Reshaping an antibody interface with bis(5'-nucleosyl)-tetraphosphatase

The starting design is an antibody Fv whose heavy and light chains both rest against the target, asymmetrical bis(5'-nucleosyl)-tetraphosphatase. All structures and binding outcomes here are computed, not measured.

Target: MKTVHEYSAGSIIYRINKNEIEFLLVQSMLNRTWGFPKGHLEAGENNVQAAKREVYEEVGLRPNYDFNFKESLTYKITRDRLKTVTLFLSEFIPTQKIKLQKSEIGASKWVNLEEASKCLHYEELNEAQDYIKNEISR

Starting design: VH: QVQLQQWGAGLLKPSETLSLTCGVYGEPFRNYFWSWVRQPPGKRLEWIGEIDPLGTTKYHPSLKSRVTISLDMSKNQFSLNLTSVTAADTAVYFCARIDTDHRYKDHPWGQGTLVTVSS VL: DIQMTQSPSFVSASVGDRVTITCRASQGVSDYLAWYQQKPGKAPKLVIYAIDNLGSGVPSRFSGSGSGTEFTLTISSLQPEDFATYYCQHSLGSVSFGQGTKLEIK

Here is the predicted structure of the unmutated complex.
Amino acid sequence: MKTVHEYSAGSIIYRINKNEIEFLLVQSMLNRTWGFPKGHLEAGENNVQAAKREVYEEVGLRPNYDFNFKESLTYKITRDRLKTVTLFLSEFIPTQKIKLQKSEIGASKWVNLEEASKCLHYEELNEAQDYIKNEISR
Amino acid sequence: QVQLQQWGAGLLKPSETLSLTCGVYGEPFRNYFWSWVRQPPGKRLEWIGEIDPLGTTKYHPSLKSRVTISLDMSKNQFSLNLTSVTAADTAVYFCARIDTDHRYKDHPWGQGTLVTVSS
Amino acid sequence: DIQMTQSPSFVSASVGDRVTITCRASQGVSDYLAWYQQKPGKAPKLVIYAIDNLGSGVPSRFSGSGSGTEFTLTISSLQPEDFATYYCQHSLGSVSFGQGTKLEIK
């Protein structure tokens, strides 16, 4: 067995604030990059189960998920290690409070698409923004 | 293709402030750490600190009290200020993009600036 | 802070030789491990990122391996342009570099 394949799942979390779509970014304590709440699947989990668990663990939220939106990215970590990250979409519920898992998450911030583009590879965010706009305009 | 070019004064007297600027060309700022690293003559590379596109900084603890790294998104530039220099701060200073996302195969560095602190 | 120690500090070798340089971290760095090449008067150039991935434009004679706290850089057949100083670097939590390994022509 030469290749190890890792799976992580999480969610793009958004809110509508003053008619603007904003996304919740979190900063990793480990690699210091900004991204979305996510983590490795545990034994017996599917992507949906892992996404819900990791979002709750890392940011303390149980948002409204839309599992019709899904984006997956597969990339090579090392020559013998592949990683697939699956991100769903969820809407923040304003009565909930963000509670960061300080061992893994150093900070969080709400940003619009323009702000996010400064610090993320945002192909997934453009698709998420377009999806949200279409759902809202119904 | 991303390229970094740096500029600033290379000769300082003790107690002055070192000020260097790094320009980023070829791609807009996105999803990167922008770092300053120095190399004293004949010694190893020393990381000074970094700034991300949201303005978040992290500095080496030994330099934290004297270092400021700043970002100007409108000019695609970031800068280093190091206050109260001494002869121990004599080094070649580099700006660099050091990435931890495992998705980028290009970690460009600036050309380097020799900073000499006279006695 | 995670300390990076390279061995050997110095290698004398001939064109065509196989050279291996070792880097040891004081604690695990996961896959946040890179190797840089630096020639006198020049900025470092990325050789390997994420343990074993070649940097842009880097020849296939360079390879990386390792895990946990022990990592190696291998040059399978030295060329004249490979004589330089090599540094390992971690980027887990913060950034630090090894003390360097100077590779000189015999």
């Amino acid at each position: 067995m030469k290749t190890v394949h890792e799976y992580s799942a999480g969610s793009i979390i958004y809110r509508i604030n003053k008619n603007e779509i904003e996304f919740l970014l979190v900063q990793s304590m480990l690699n210091r990059t900004w991204g979305f709440p996510k983590g490795h699947l545990e034994a017996g989990e599917n992507n949906v189960q892992a996404a819900k668990r990791e979002v709750y663990e890392e940011v303390g939220l149980r948002p409204n998920y839309d599992f019709n939106f899904k984006e997956s990215l597969t990339y090579k970590i090392t020559r013998d290690r592949l990683k697939t990250v699956t991100l769903f979409l969820s809407e923040f519920i304003p009565t909930q409070k963000i509670k960061l898992q300080k061992s893994e998450i150093g900070a969080s911030k709400w940003v619009n698409l323009e702000e996010a583009s400064k610090c993320l590879h945002y192909e997934e965010l453009n698709e998420a923004q377009d999806y949200i706009k279409n759902e809202i305009s119904r | 293709q991303v390229q970094l070019q740096q500029w600033g004064a290379g000769l300082l007297k003790p107690s002055e402030t070192l000020s260097l600027t790094c320009g980023v060309y070829g791609e807009p700022f996105r999803n990167y750490f922008w770092s300053w690293v120095r190399q004293p003559p004949g010694k190893r590379l020393e990381w000074i600190g970094e700034i991300d596109p949201l303005g978040t900084t992290k500095y080496h603890p030994s330099l934290k009290s004297r270092v400021t790294i700043s970002l100007d998104m409108s000019k695609n530039q970031f800068s280093l200020n190091l206050t109260s220099v001494t002869a121990a701060d004599t080094a070649v200073y580099f700006c660099a993009r050091i990435d931890t996302d495992h998705r980028y195969k290009d970690h460009p560095w600036g050309q380097g600036t020799l900073v000499t602190v006279s006695s | 802070d995670i300390q990076m120690t390279q061995s050997p500090s110095f290698v004398s070798a001939s064109v065509g030789d196989r050279v291996t340089i070792t880097c040891r971290a004081s604690q695990g760095v996961s896959d946040y491990l890179a190797w840089y090449q630096q020639k006198p008067g020049k900025a470092p150039k990325l050789v390997i990122y994420a343990i074993d991935n070649l940097g842009s434009g880097v020849p296939s004679r360079f390879s990386g391996s390792g895990s946990g706290t022990e990592f190696t850089l291998t040059i399978s057949s030295l060329q004249p342009e490979d004589f330089a100083t090599y540094y390992c670097q971690h980027s887990l939590g913060s950034v630090s570099f090894g003390q360097g390994t100077k590779l000189e022509i015999k």

Numbering is sequential along each chain, with no antibody scheme applied. Both chains converge on target L30 to W34, where target R32 touches heavy F33 and forms a salt bridge with heavy E50. The heavy chain also covers target K118, C119 and H121, while the light chain reaches target I77 to R81. Each step is compared with the current lead, the best design so far.

What's the likely effect of heavy F33Y + heavy T56L?

Result: Likely a loss in binding, as modelled. Heavy F33 lies against target R32 and T33, while heavy T56 only grazes target Q27 and W34. The variant cannot be placed reliably, so neither the added hydroxyl nor the larger leucine can be singled out.

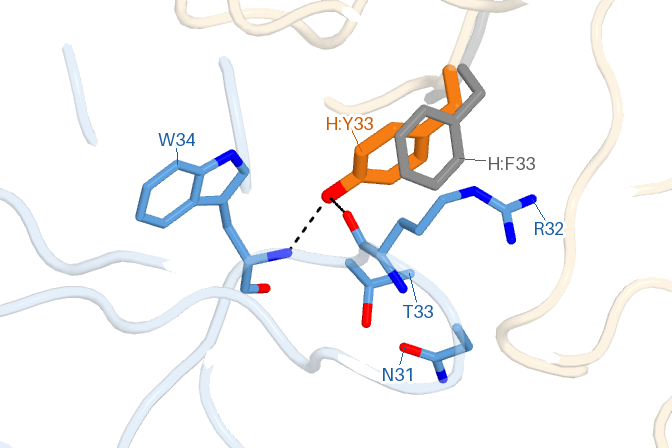
Heavy F33Y near target N31 to W34, with the old side chain gray, the new one orange and target residues blue. Throughout, dashed lines are the polar contacts of just the one model drawn; the text counts only contacts that most of the models share.

Is light G93R a help, a hindrance, or neither?

Result: A predicted help, and it joins the lead. The backbone keeps its hydrogen bonds to target L30 and R32, and the new side chain rests on target L30. Arginine's long stem probably supplies packing that glycine cannot.

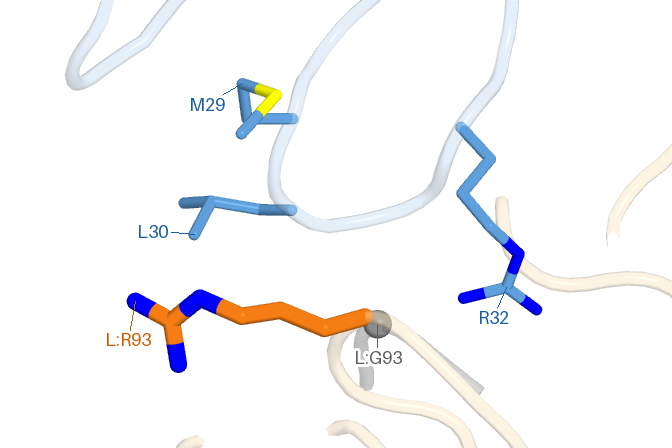
Light G93R beside target M29, L30 and R32.

Does heavy E50W reduce binding?

Result: Yes, it is predicted to. Tryptophan still touches target R32 but cannot replace the salt bridge, and the backbones of light S91 and R93 lose their hydrogen bonds to that arginine. Glutamate seems both to balance its charge and to position it.

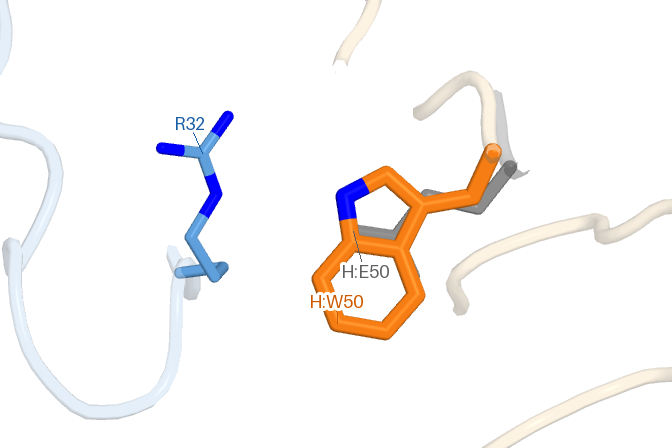
Heavy E50W beside target R32.

Does light S30E weaken or strengthen the association?

Result: Neither, as modelled, and the lead stands. Serine has no lasting contact, and glutamate merely brushes target L30. A few contacts disappear elsewhere without evident cost.

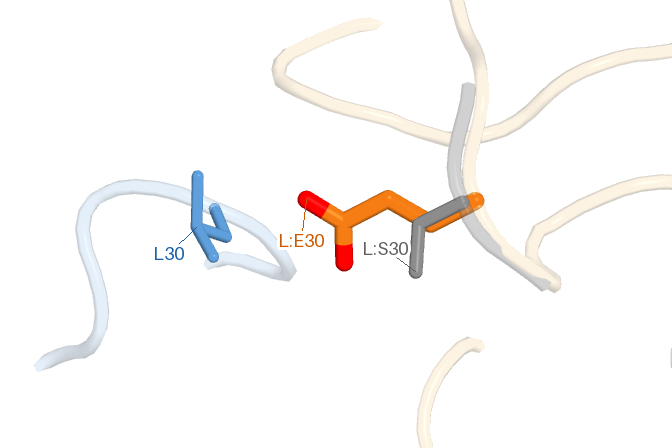
Light S30E near target L30.

Does heavy D101E + light L92A leave binding intact?

Result: Yes, and predicted binding improves greatly. Both substitutions join light G93R in the lead. The longer heavy E101 gives up a hydrogen bond to target N31 but stays against target T33, while the smaller light A92 surrenders most of the packing on target L30.

The new contacts appear elsewhere: heavy Y32 settles onto target T33 and W34 and hydrogen-bonds to the latter's backbone. Seating this ring may explain the gain, though this step cannot separate the two substitutions.

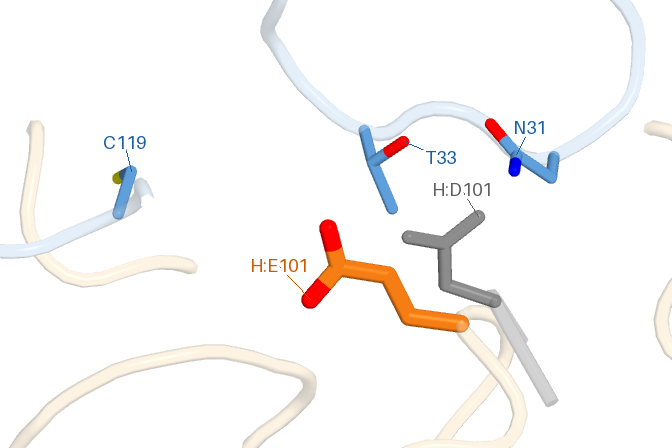
Heavy D101E with target N31, T33 and C119.

Any binding benefit from heavy P53E + light A92S?

Result: None. It is a large predicted liability. Heavy E53 keeps proline's contact with target K118 but loses target C119. Light S92 gains a hydrogen bond to the backbone of target L30, yet heavy N31 and Y32 each lose one to the target backbone. Putting an acid beside a lysine apparently does not make up for disturbing that heavy loop.

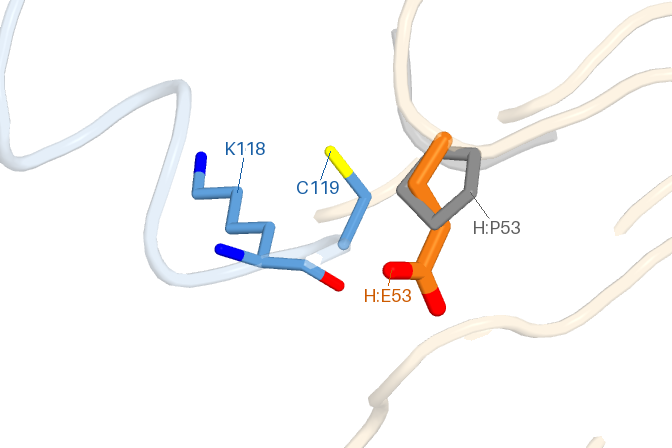
Heavy P53E beside target K118 and C119.

What's the likely effect of heavy P53V?

Result: A predicted loss in binding. Valine touches target K118 and C119 as proline does, but heavy Y32 comes away from target T33 and W34. Proline's rigid ring may shape the neighbouring loops in a way another small nonpolar residue cannot.

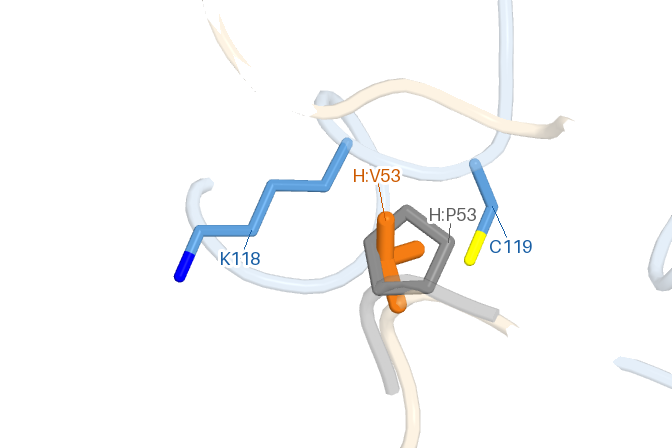
Heavy P53V beside target K118 and C119.

Does heavy F33D help, hinder, or do neither?

Result: It is predicted to hinder severely. The ring lying on target R32 and T33 becomes a short acid, and no dependable bound arrangement emerges. Aspartate could in principle pair with the arginine, but this position appears to need phenylalanine's broad nonpolar face.

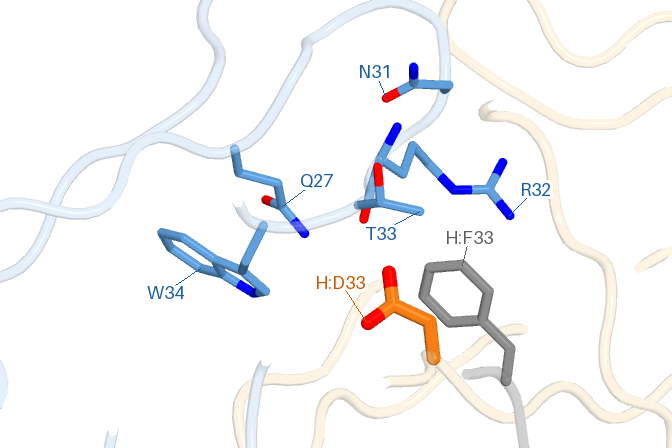
Heavy F33D with target Q27 and N31 to W34.

Does heavy R30G + light A92L reduce binding?

Result: Yes, predicted binding falls sharply. Glycine loses the hydrogen bond from heavy R30 to the backbone of target S117. The restored leucine meets target L30 again, while heavy Y32 loses its packing on target T33 and its bond to target W34. That fits a role for light A92 in seating the tyrosine, but glycine's flexibility could equally be responsible.

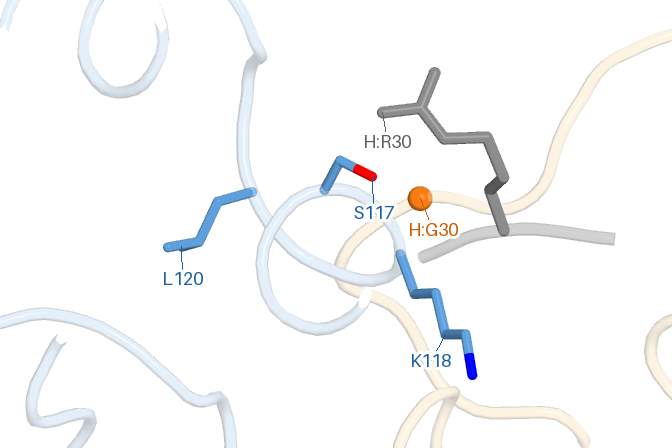
Heavy R30G near target S117, K118 and L120.

Does light S30T + light S94N weaken or strengthen the association?

Result: It greatly weakens the modelled association. Light position 30 loses a faint touch on target L30, and light position 94 skims target R32 before and after. Heavy Y32 lets go of target T33 and W34, but these small local changes do not explain why.

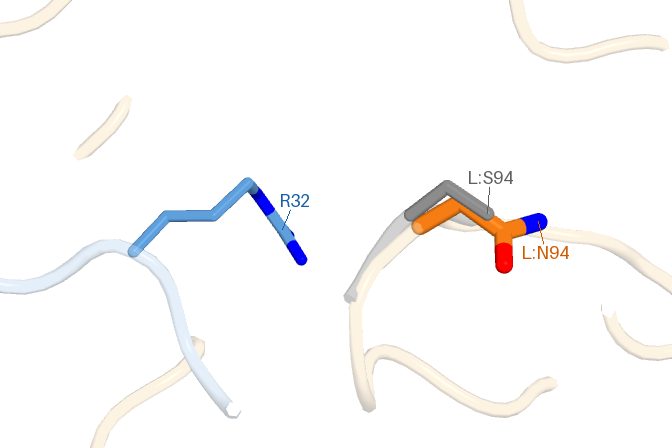
Light S94N near target R32.

Does light D52G + light N53E leave binding intact?

Result: Yes, predicted binding is essentially untouched, and the pair is not carried forward. Glycine removes an acid close to target D80 and still bonds to target R79, through its own backbone. Light E53 rests against target T78 and R79 and bonds to the latter's backbone. This edge seems to accept more than one arrangement.

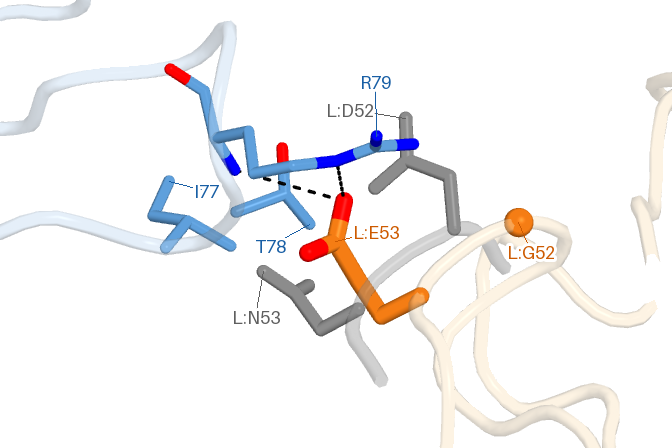
Light D52G + light N53E beside target I77, T78 and R79.

Any binding benefit from heavy R103S + light I51Q?

Result: None, a loss is expected. Heavy R103 both lies against target H121 and hydrogen-bonds to it, whereas the short serine holds no steady contact. Light Q51 fits more closely against target T78, but apparently cannot offset this and the departure of heavy Y32 from target T33 and W34.

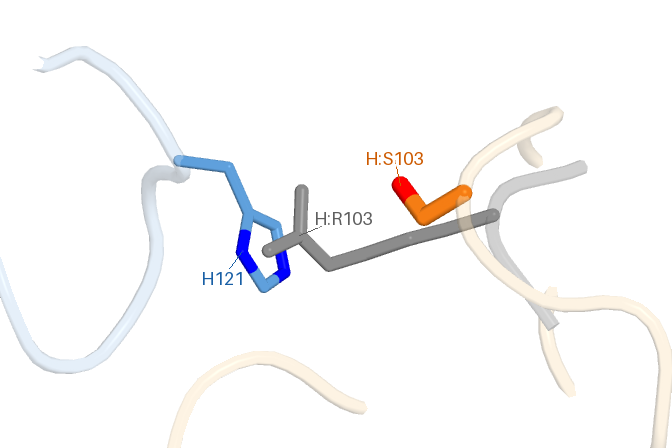
Heavy R103S near target H121.

What's the likely effect of heavy T100H + light D52E?

Result: Likely a large loss, by prediction. Histidine trades threonine's hydrogen bond to the backbone of target N31 for packing there and on target R32, to which it also bonds. The longer light E52 loses aspartate's bond to the backbone of target R79, and heavy Y32 is unseated. The new contacts seem worth less than those given up.

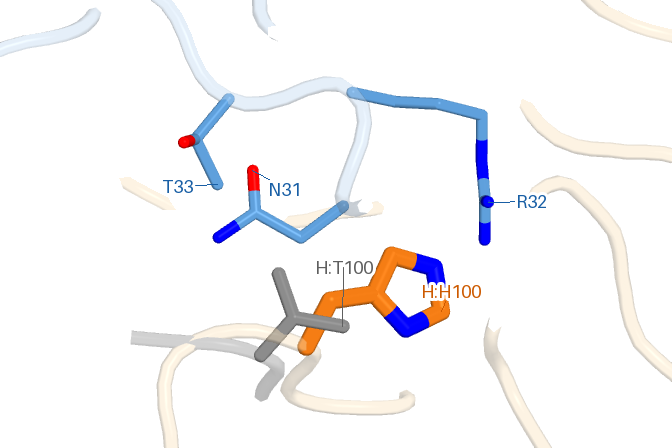
Heavy T100H with target N31, R32 and T33.

What's the verdict on heavy R30K + heavy E101Q: help, hindrance, or neither?

Result: Neither, by prediction, so the current lead stays. Lysine exchanges the bond to target S117 for packing on target K118. Glutamine sits on target T33 as glutamate does, suggesting that the charge is dispensable. Heavy Y32 keeps its contacts and adds a bond to the backbone of target C119.

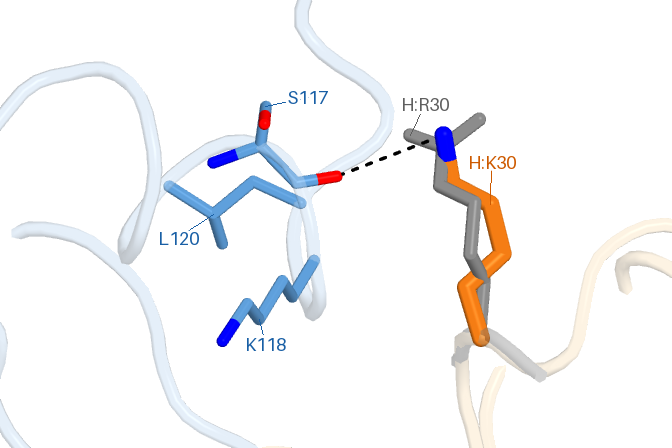
Heavy R30K near target S117, K118 and L120.

Does heavy Y32F + heavy R103K reduce binding?

Result: Yes, computed binding drops. Lacking the hydroxyl, heavy F32 loses the bond to the backbone of target W34, along with steady packing on target T33, W34 and C119. Heavy K103 only grazes target H121 and Y122. Both substitutions look conservative, but each removes a hydrogen bond, and either could account for the loss.

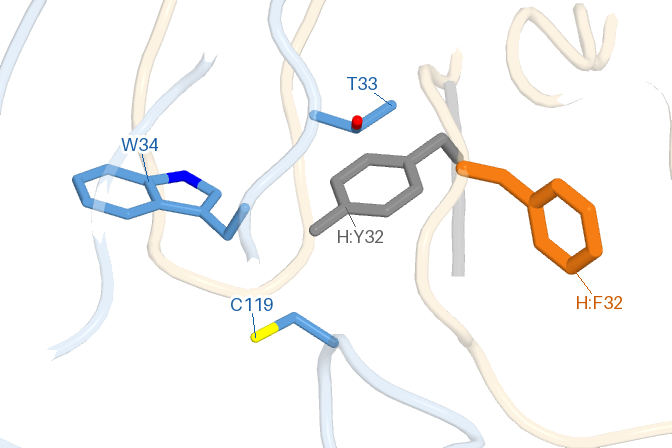
Heavy Y32F with target T33, W34 and C119.

Does light Y32A + light D52S weaken or strengthen the association?

Result: It is predicted to weaken it greatly. Light Y32 covers target L30 and N31 and hydrogen-bonds to the latter, and alanine does none of this. Light S52 loses the hold on target R79, and heavy Y32 also slips, so the damage probably spans both chains.

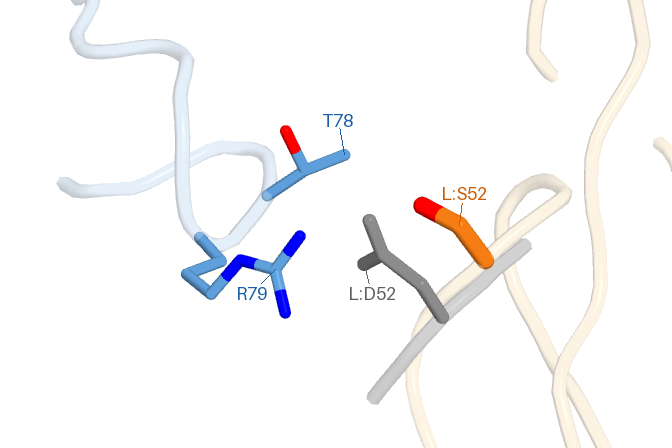
Light D52S near target T78 and R79.

Does heavy F33S + light Y32I leave binding intact?

Result: No, predicted binding is badly impaired. Two rings that cover target L30 to T33 give way to a small polar side chain and a branched one. Lost packing is a plausible cause, but the variant's placement is too uncertain to show new contacts.

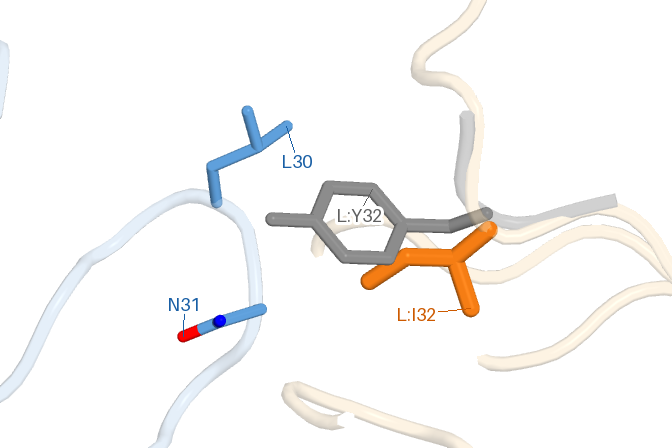
Light Y32I laid onto the earlier design's pose, beside target L30 and N31.

The best design overall carries heavy D101E + light L92A + light G93R. It is predicted to bind far better than the start, with a confidently modelled interface.

Final design: VH: QVQLQQWGAGLLKPSETLSLTCGVYGEPFRNYFWSWVRQPPGKRLEWIGEIDPLGTTKYHPSLKSRVTISLDMSKNQFSLNLTSVTAADTAVYFCARIDTEHRYKDHPWGQGTLVTVSS VL: DIQMTQSPSFVSASVGDRVTITCRASQGVSDYLAWYQQKPGKAPKLVIYAIDNLGSGVPSRFSGSGSGTEFTLTISSLQPEDFATYYCQHSARSVSFGQGTKLEIK

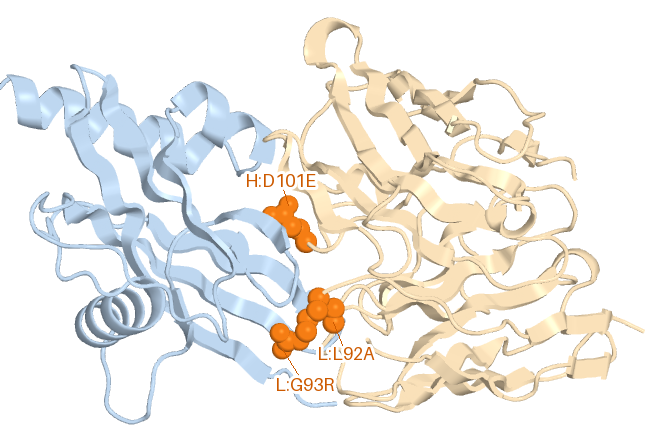
The final complex, with the target pale blue, the binder pale orange and side chains that differ from the start as orange spheres.

The predictions favor a binder that surrounds target L30 to W34 with aromatic rings: phenylalanine at heavy 33 and tyrosines at heavy 32 and light 32. Heavy Y32 is especially telling, since its contacts arrive with the large gain and fade in many losses, even when the substitutions lie on the other chain. In the same region, the favored choices are glutamate at heavy 50 to pair with target R32, arginine at light 93 to cover target L30, and heavy E101 together with a small alanine at light 92.

Around that core, the predictions favor proline at heavy 53 against target K118 and C119 and, on evidence from paired substitutions only, arginine at heavy 103 and threonine at heavy 100. Some variation is tolerated near target R79, as is heavy R30K + heavy E101Q. The changes to avoid are those that strip away the central rings, break the salt bridge to target R32, or add a local contact at the cost of unseating heavy Y32.